Side-chain swaps in a nanobody designed against a Bacillaceae site-specific integrase

The target is a site-specific integrase from Bacillaceae, possibly a single domain of it.

Target sequence: MLLSEALENYQSDKMLEGYSLQTLKAYTVQYNLLVKHFPQEVKLEEIEHRDLKAYLVKDSERLKPASLGYRIHFVKSLFKWANDEGFIKNNPARKPKEPKTSIRI

Starting nanobody, numbered sequentially along the chain: QVQLQESGGGLVQAGGSLRLSCAASGTIYRNAPMGWYRQAPGKEREFVATILGLSITYYADSVKGRFTISRDNAKNTVYLQMNSLKPEDTAVYYCAVEGLVSEDSDDPYDYWGQGTQVTVSS

The two are predicted to dock like this:
């Protein structure tokens, strides 16, 4: 599944889970920012942890903490959904178990 | 650049129907939220309906069951079917595309149509 094709399936599932219009609109903004960062033809399975970290770090200094936190939350939600639905084998946004001094997504 | 052109407004008797159209030109993401808002004289602009993608719809409580939003991506057009119209539905109706992201900025913006008048007489 292409990244550019995932949003409608993702939002349909979240609507059925009872997500508000305000939330789904905000997710559309976050999704379009994510799509803007990647090539149009990128597949969800081609996106690695380092790619998501680079995306999140790119704007980390100019964003308020709450805005960055929201962006992180959306990325984790999208890729968890993609993994749970079987579109990807591994979740690139999942925090690995690691030493406490490591920087993580 | 996105441009929006509303049409289908007019004068109708209470209980009647109208269908509004919003034709978009330029590049629009297929998943961009598109919707309708309305503003009566002396009131704030209020939400009417939104469609996400092709099938995910939300309505204001005041129009649920009477209005239906739909989208035709082949024509780049969003519709608002308004049935069982009431005098309280009298307003200028605006089409909007929400949450656009430009090439040069990560800040989202909304784009609005010029509006079309709907007048419902008793």

All structures and changes in binding described here are predictions, not measurements.

The first trial pairs Ile56Leu with Tyr58Glu in the binder's CDR2 and is computed to be unfavorable. Ile56 lies against the target's Gln11, Ser12 and Met15, whereas leucine reaches only Met15. Tyr58 covers target Met15, Ser20, Leu21 and Leu24 and hydrogen-bonds to the Tyr19 backbone; glutamate retains only Leu21. A charge probably suits this greasy patch poorly, though the swaps are not tested separately.

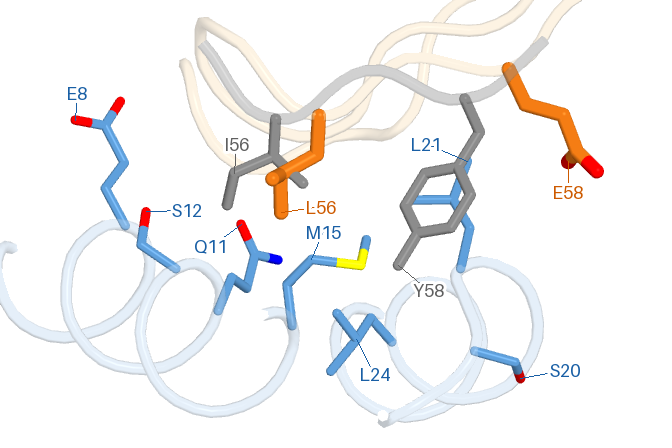
Ile56Leu and Tyr58Glu near target Gln11, Met15, Leu21 and Leu24, with old side chains gray, new ones orange and target residues blue. The close-ups each come from a single predicted structure, whose polar contacts are dashed; the text goes by what most predictions agree on, which may be fewer bonds.

Glu103Asp, in CDR3, is computed to be neutral. Glu103 hydrogen-bonds through its backbone to the target's Lys36, which aspartate only grazes, so that bond appears dispensable. The starting design stays.

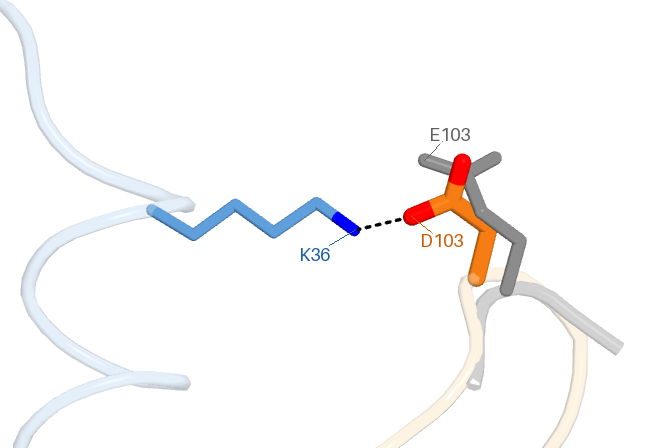
Glu103Asp beside target Lys36, with the old binder laid onto the new pose.

Together, Pro33Val in CDR1 and Tyr58Phe in CDR2 are computed to be favorable. Valine rests on the target's Lys25 and Thr28, as proline did. Phenylalanine gives up the hydrogen bond to target Tyr19 and the contact with Met15 but still covers Ser20, Leu21 and Leu24, suggesting that the ring matters more than the hydroxyl. The contacts do not explain the gain. Both swaps are carried forward in the best design so far.

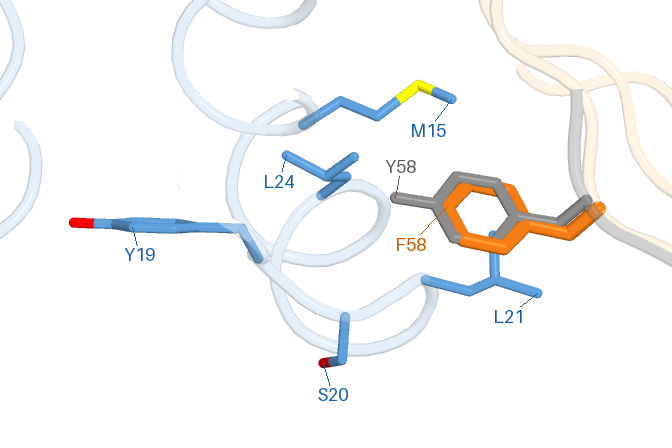
Tyr58Phe among target Met15, Tyr19, Ser20, Leu21 and Leu24.

The CDR1 swap Asn31Asp is computed to be strongly unfavorable. Asn31 sits against the target's Leu7, and with aspartate the complex cannot be modelled reliably. The side chains are alike in size, so the likely problem is a negative charge next to hydrophobic Leu7 and acidic Glu8.

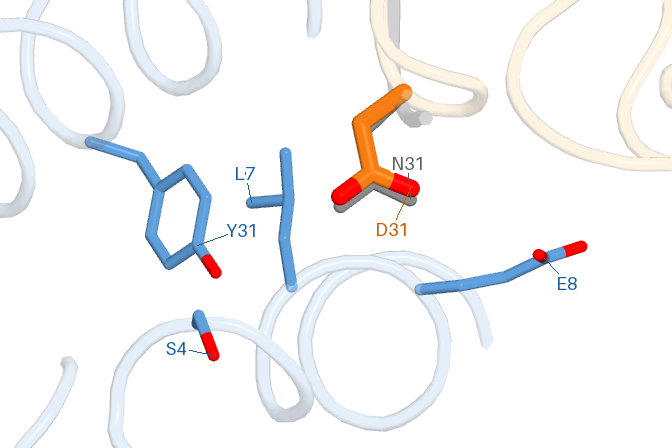
Asn31Asp near target Ser4, Leu7, Glu8 and Tyr31, with the variant laid onto the earlier design's pose.

For Asp106Glu in CDR3, the computed effect is negligible. Asp106 touches the target's Leu33 and forms salt bridges with Lys36 and Arg62, but also lies near the like-charged Asp59. Glutamate merely brushes Arg62 and Leu63, so those bridges may bring little net benefit.

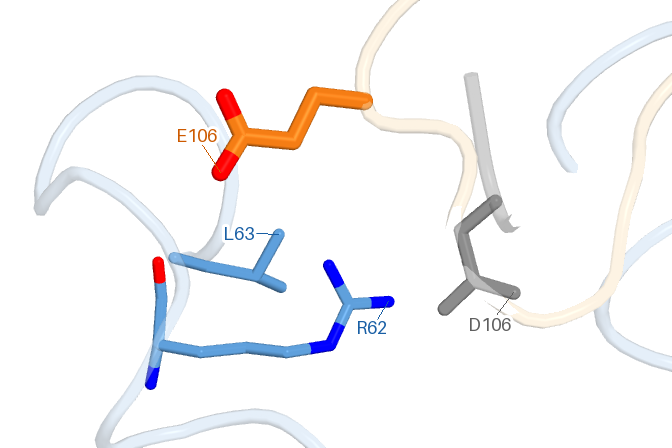
Asp106Glu beside target Arg62 and Leu63.

Combining Tyr29Val in CDR1 with Glu103Leu in CDR3 is computed to make little difference. Valine loses the tyrosine's contact with target Asn32, and leucine skims target Lys36 much as glutamate does in the best design so far. Neither original side chain seems essential.

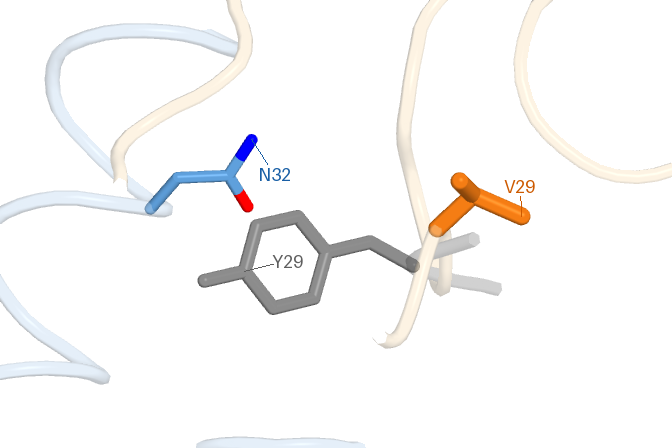
Tyr29Val near target Asn32.

Phe58Leu with the CDR3 swap Glu98Asp is computed to be highly unfavorable. Leucine touches the target's Met15 and Leu21 but lets go of Ser20 and Leu24. Aspartate, one carbon shorter than glutamate, fails to keep the salt bridge to target Lys25. Either loss of reach could be responsible.

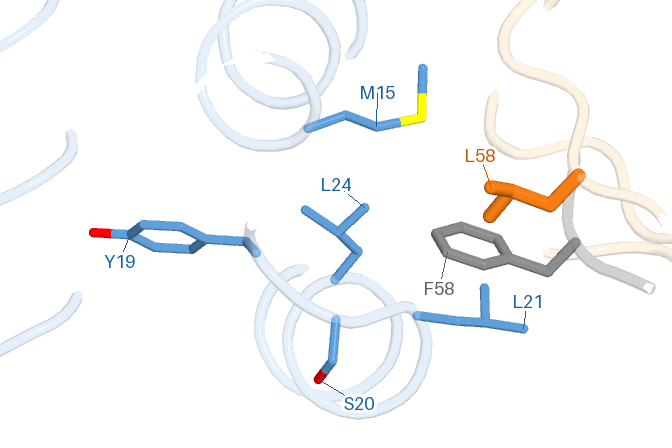
Phe58Leu among target Met15, Tyr19, Ser20, Leu21 and Leu24.

The next trial joins Tyr29Leu to Gly99Asp in CDR3 and is computed to be very unfavorable. Beforehand, Tyr29 leans on the target's Asn32 and Gly99 lies just within reach of Val29 and Asn32; afterward, no trustworthy binding arrangement emerges. There may be little room for a side chain at position 99, but the pair leaves the cause open.

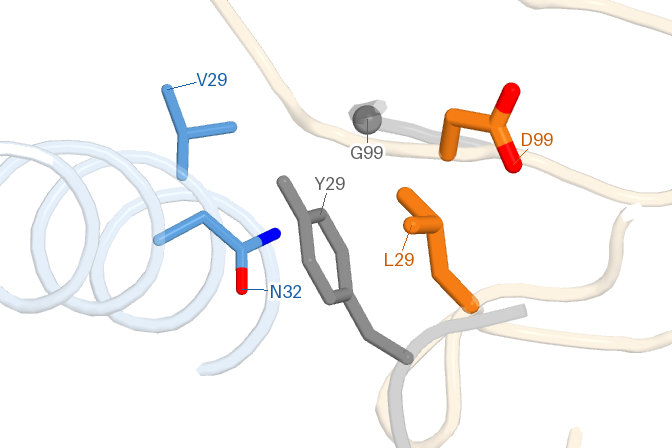
Tyr29Leu and Gly99Asp near target Val29 and Asn32.

At the same positions, Tyr29Ile and Gly99Ile are computed to be unfavorable. Neither isoleucine holds a lasting contact with the target. Farther off, the binder's framework loses the Tyr37 hydrogen bond to target Lys25 and the Phe47 contact with Leu21, which suggests that the whole nanobody shifts.

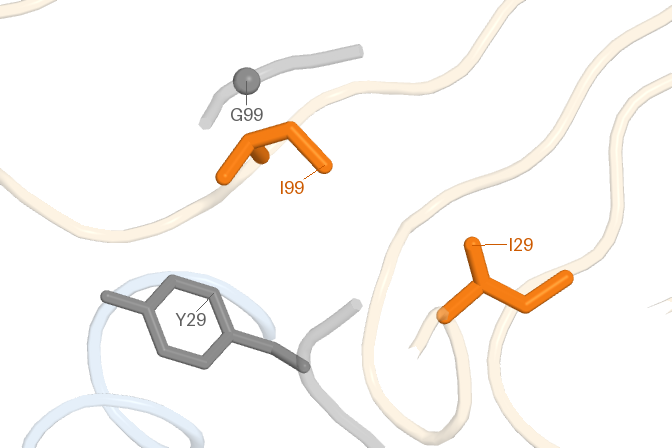
Gly99Ile and Tyr29Ile, with the old binder laid onto the new pose and no target residue close enough to draw.

Ser105Asp, in CDR3, is computed to leave binding about the same. The serine's backbone hydrogen bond to target Lys36 gives way to a glancing contact, and the added negative charge forms no salt bridge with that lysine.

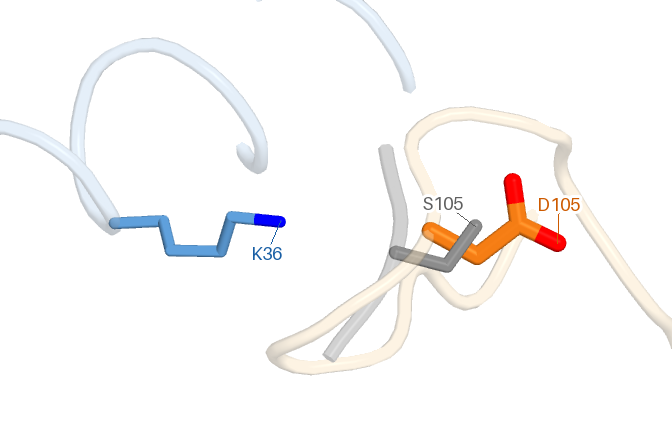
Ser105Asp beside target Lys36.

Little change is computed for Asp107Met, also in CDR3. Aspartate hardly reaches the target's Arg62 and methionine finds no steady partner, as expected at the edge of an interface.

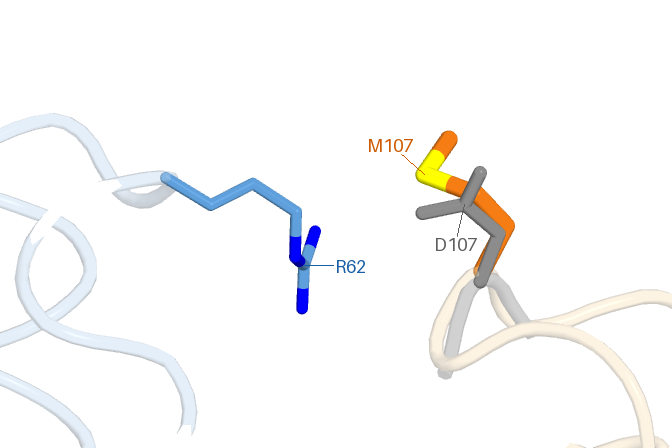
Asp107Met near target Arg62.

Made together, Ser55Gly in CDR2 and Asp106Leu are computed to be unfavorable. Ser55 hydrogen-bonds to the target's Glu8 through both side chain and backbone; glycine keeps neither bond, and the binder's Leu54 loses its backbone bond to Glu8 too. Leu106 trades the aspartate's salt bridges for packing against target Asp59, Arg62 and Leu63. Since Asp106Glu sheds those bridges without penalty, their loss alone is an unlikely explanation.

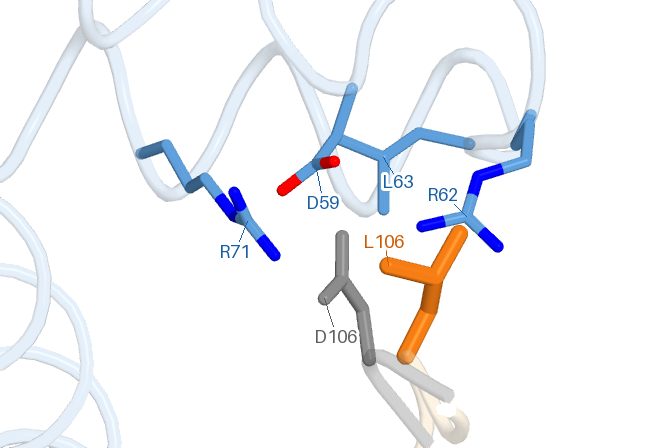
Asp106Leu among target Asp59, Arg62, Leu63 and Arg71, with the old binder laid onto the new pose.

The CDR2 pair Thr50Tyr and Thr57Trp is computed to be markedly unfavorable. Tyr50 keeps the threonine's contact with target Leu21 and adds packing and a hydrogen bond to Lys25, while the binder's Tyr37 loses its own bond to that lysine. Position 57 only grazes target Met15 with either residue. The added bulk may disturb the fit, though neither swap can be singled out.

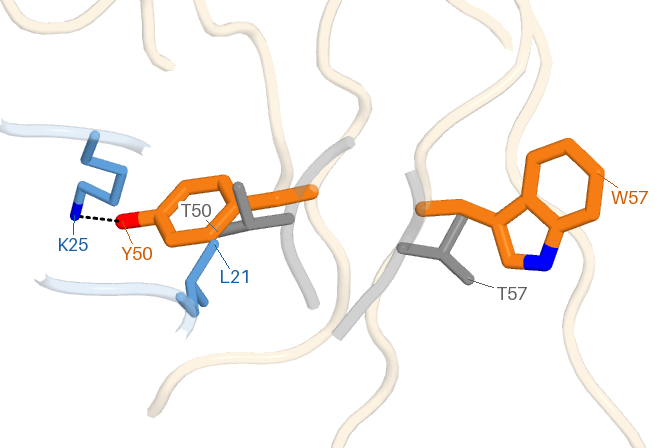
Thr50Tyr and Thr57Trp near target Leu21 and Lys25.

On its own, Val33Tyr is computed to be strongly favorable. Valine touches the target's Lys25 and Thr28; tyrosine leaves Thr28, spreads over Leu21, Leu24 and Lys25, and hydrogen-bonds to Gln11. The ring probably fills a nonpolar space that valine cannot, while placing its hydroxyl by a polar partner. Nearby, the binder's Asn31 gains hydrogen bonds to target Ser4 and Asn32, and its Leu52 moves from target Leu24 to Leu7. This becomes the best design so far.

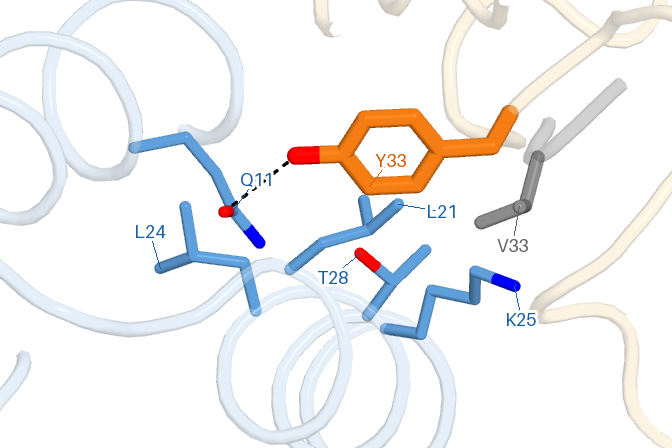
Val33Tyr among target Gln11, Leu21, Leu24, Lys25 and Thr28.

Tyr33Leu, accompanied by Ser102Asp in CDR3, is computed to be sharply unfavorable. Leucine retains the target's Leu24 and Lys25 but loses Leu21 and the Gln11 hydrogen bond, and the binder's Asn31 and Leu52 withdraw from target Leu7. Asp102 preserves the serine's backbone bond to target Lys36. The result fits a preference for tyrosine at position 33, although Asp102 may contribute.

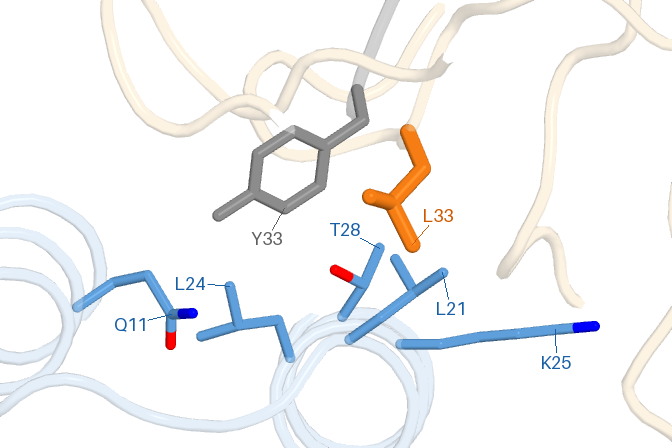
Tyr33Leu among target Gln11, Leu21, Leu24, Lys25 and Thr28.

With Glu98Phe, the computed effect is severely unfavorable. Glu98 lies along the target's Lys25 and pairs with its charge, and the variant yields no dependable model of the complex. Phenylalanine cannot form that salt bridge and may also crowd the site.

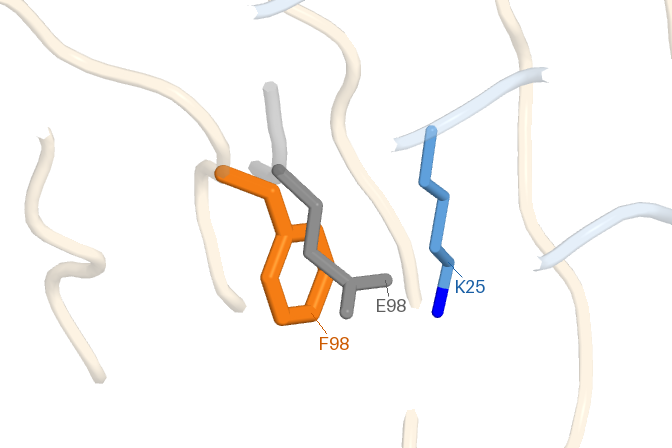
Glu98Phe beside target Lys25.

The best design overall carries Pro33Tyr, reached by way of valine, and Tyr58Phe. It is predicted to bind far better than the starting nanobody, with a confidently modelled interface.

Final sequence: QVQLQESGGGLVQAGGSLRLSCAASGTIYRNAYMGWYRQAPGKEREFVATILGLSITFYADSVKGRFTISRDNAKNTVYLQMNSLKPEDTAVYYCAVEGLVSEDSDDPYDYWGQGTQVTVSS

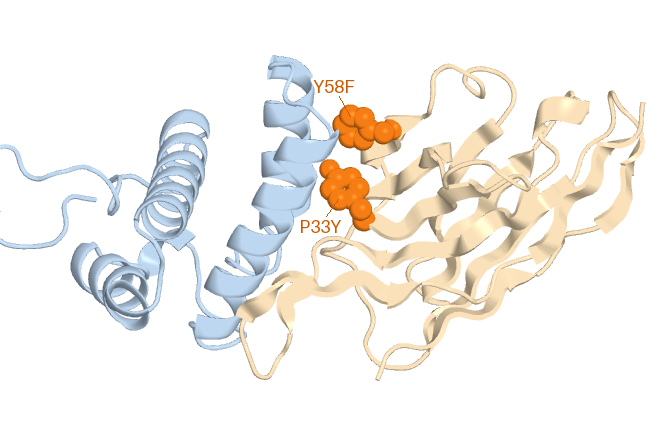
The whole final complex, with the target pale blue, the binder pale orange and side chains that differ from the start as orange spheres.

The predictions favor aromatic cover for the target's helical patch of Met15, Leu21 and Leu24. The clearest preference is for tyrosine at binder position 33, where it also hydrogen-bonds to target Gln11, and phenylalanine serves at position 58. Around this core, the favored design has a neutral Asn31 by target Leu7 and a Glu98 long enough to pair with target Lys25, which the binder's Tyr37 also engages. Paired swaps more tentatively support keeping the binder's Ile56, its Ser55 against target Glu8, and small residues at positions 50, 57 and 99.

The predictions argue against aspartate at binder position 31 and phenylalanine at 98 and, less directly, against losing the ring at 58 or shortening Glu98. Binder positions 29, 103, 105 and 107 accept some substitutions, and 106 accepts glutamate, but none of these changes improves predicted binding.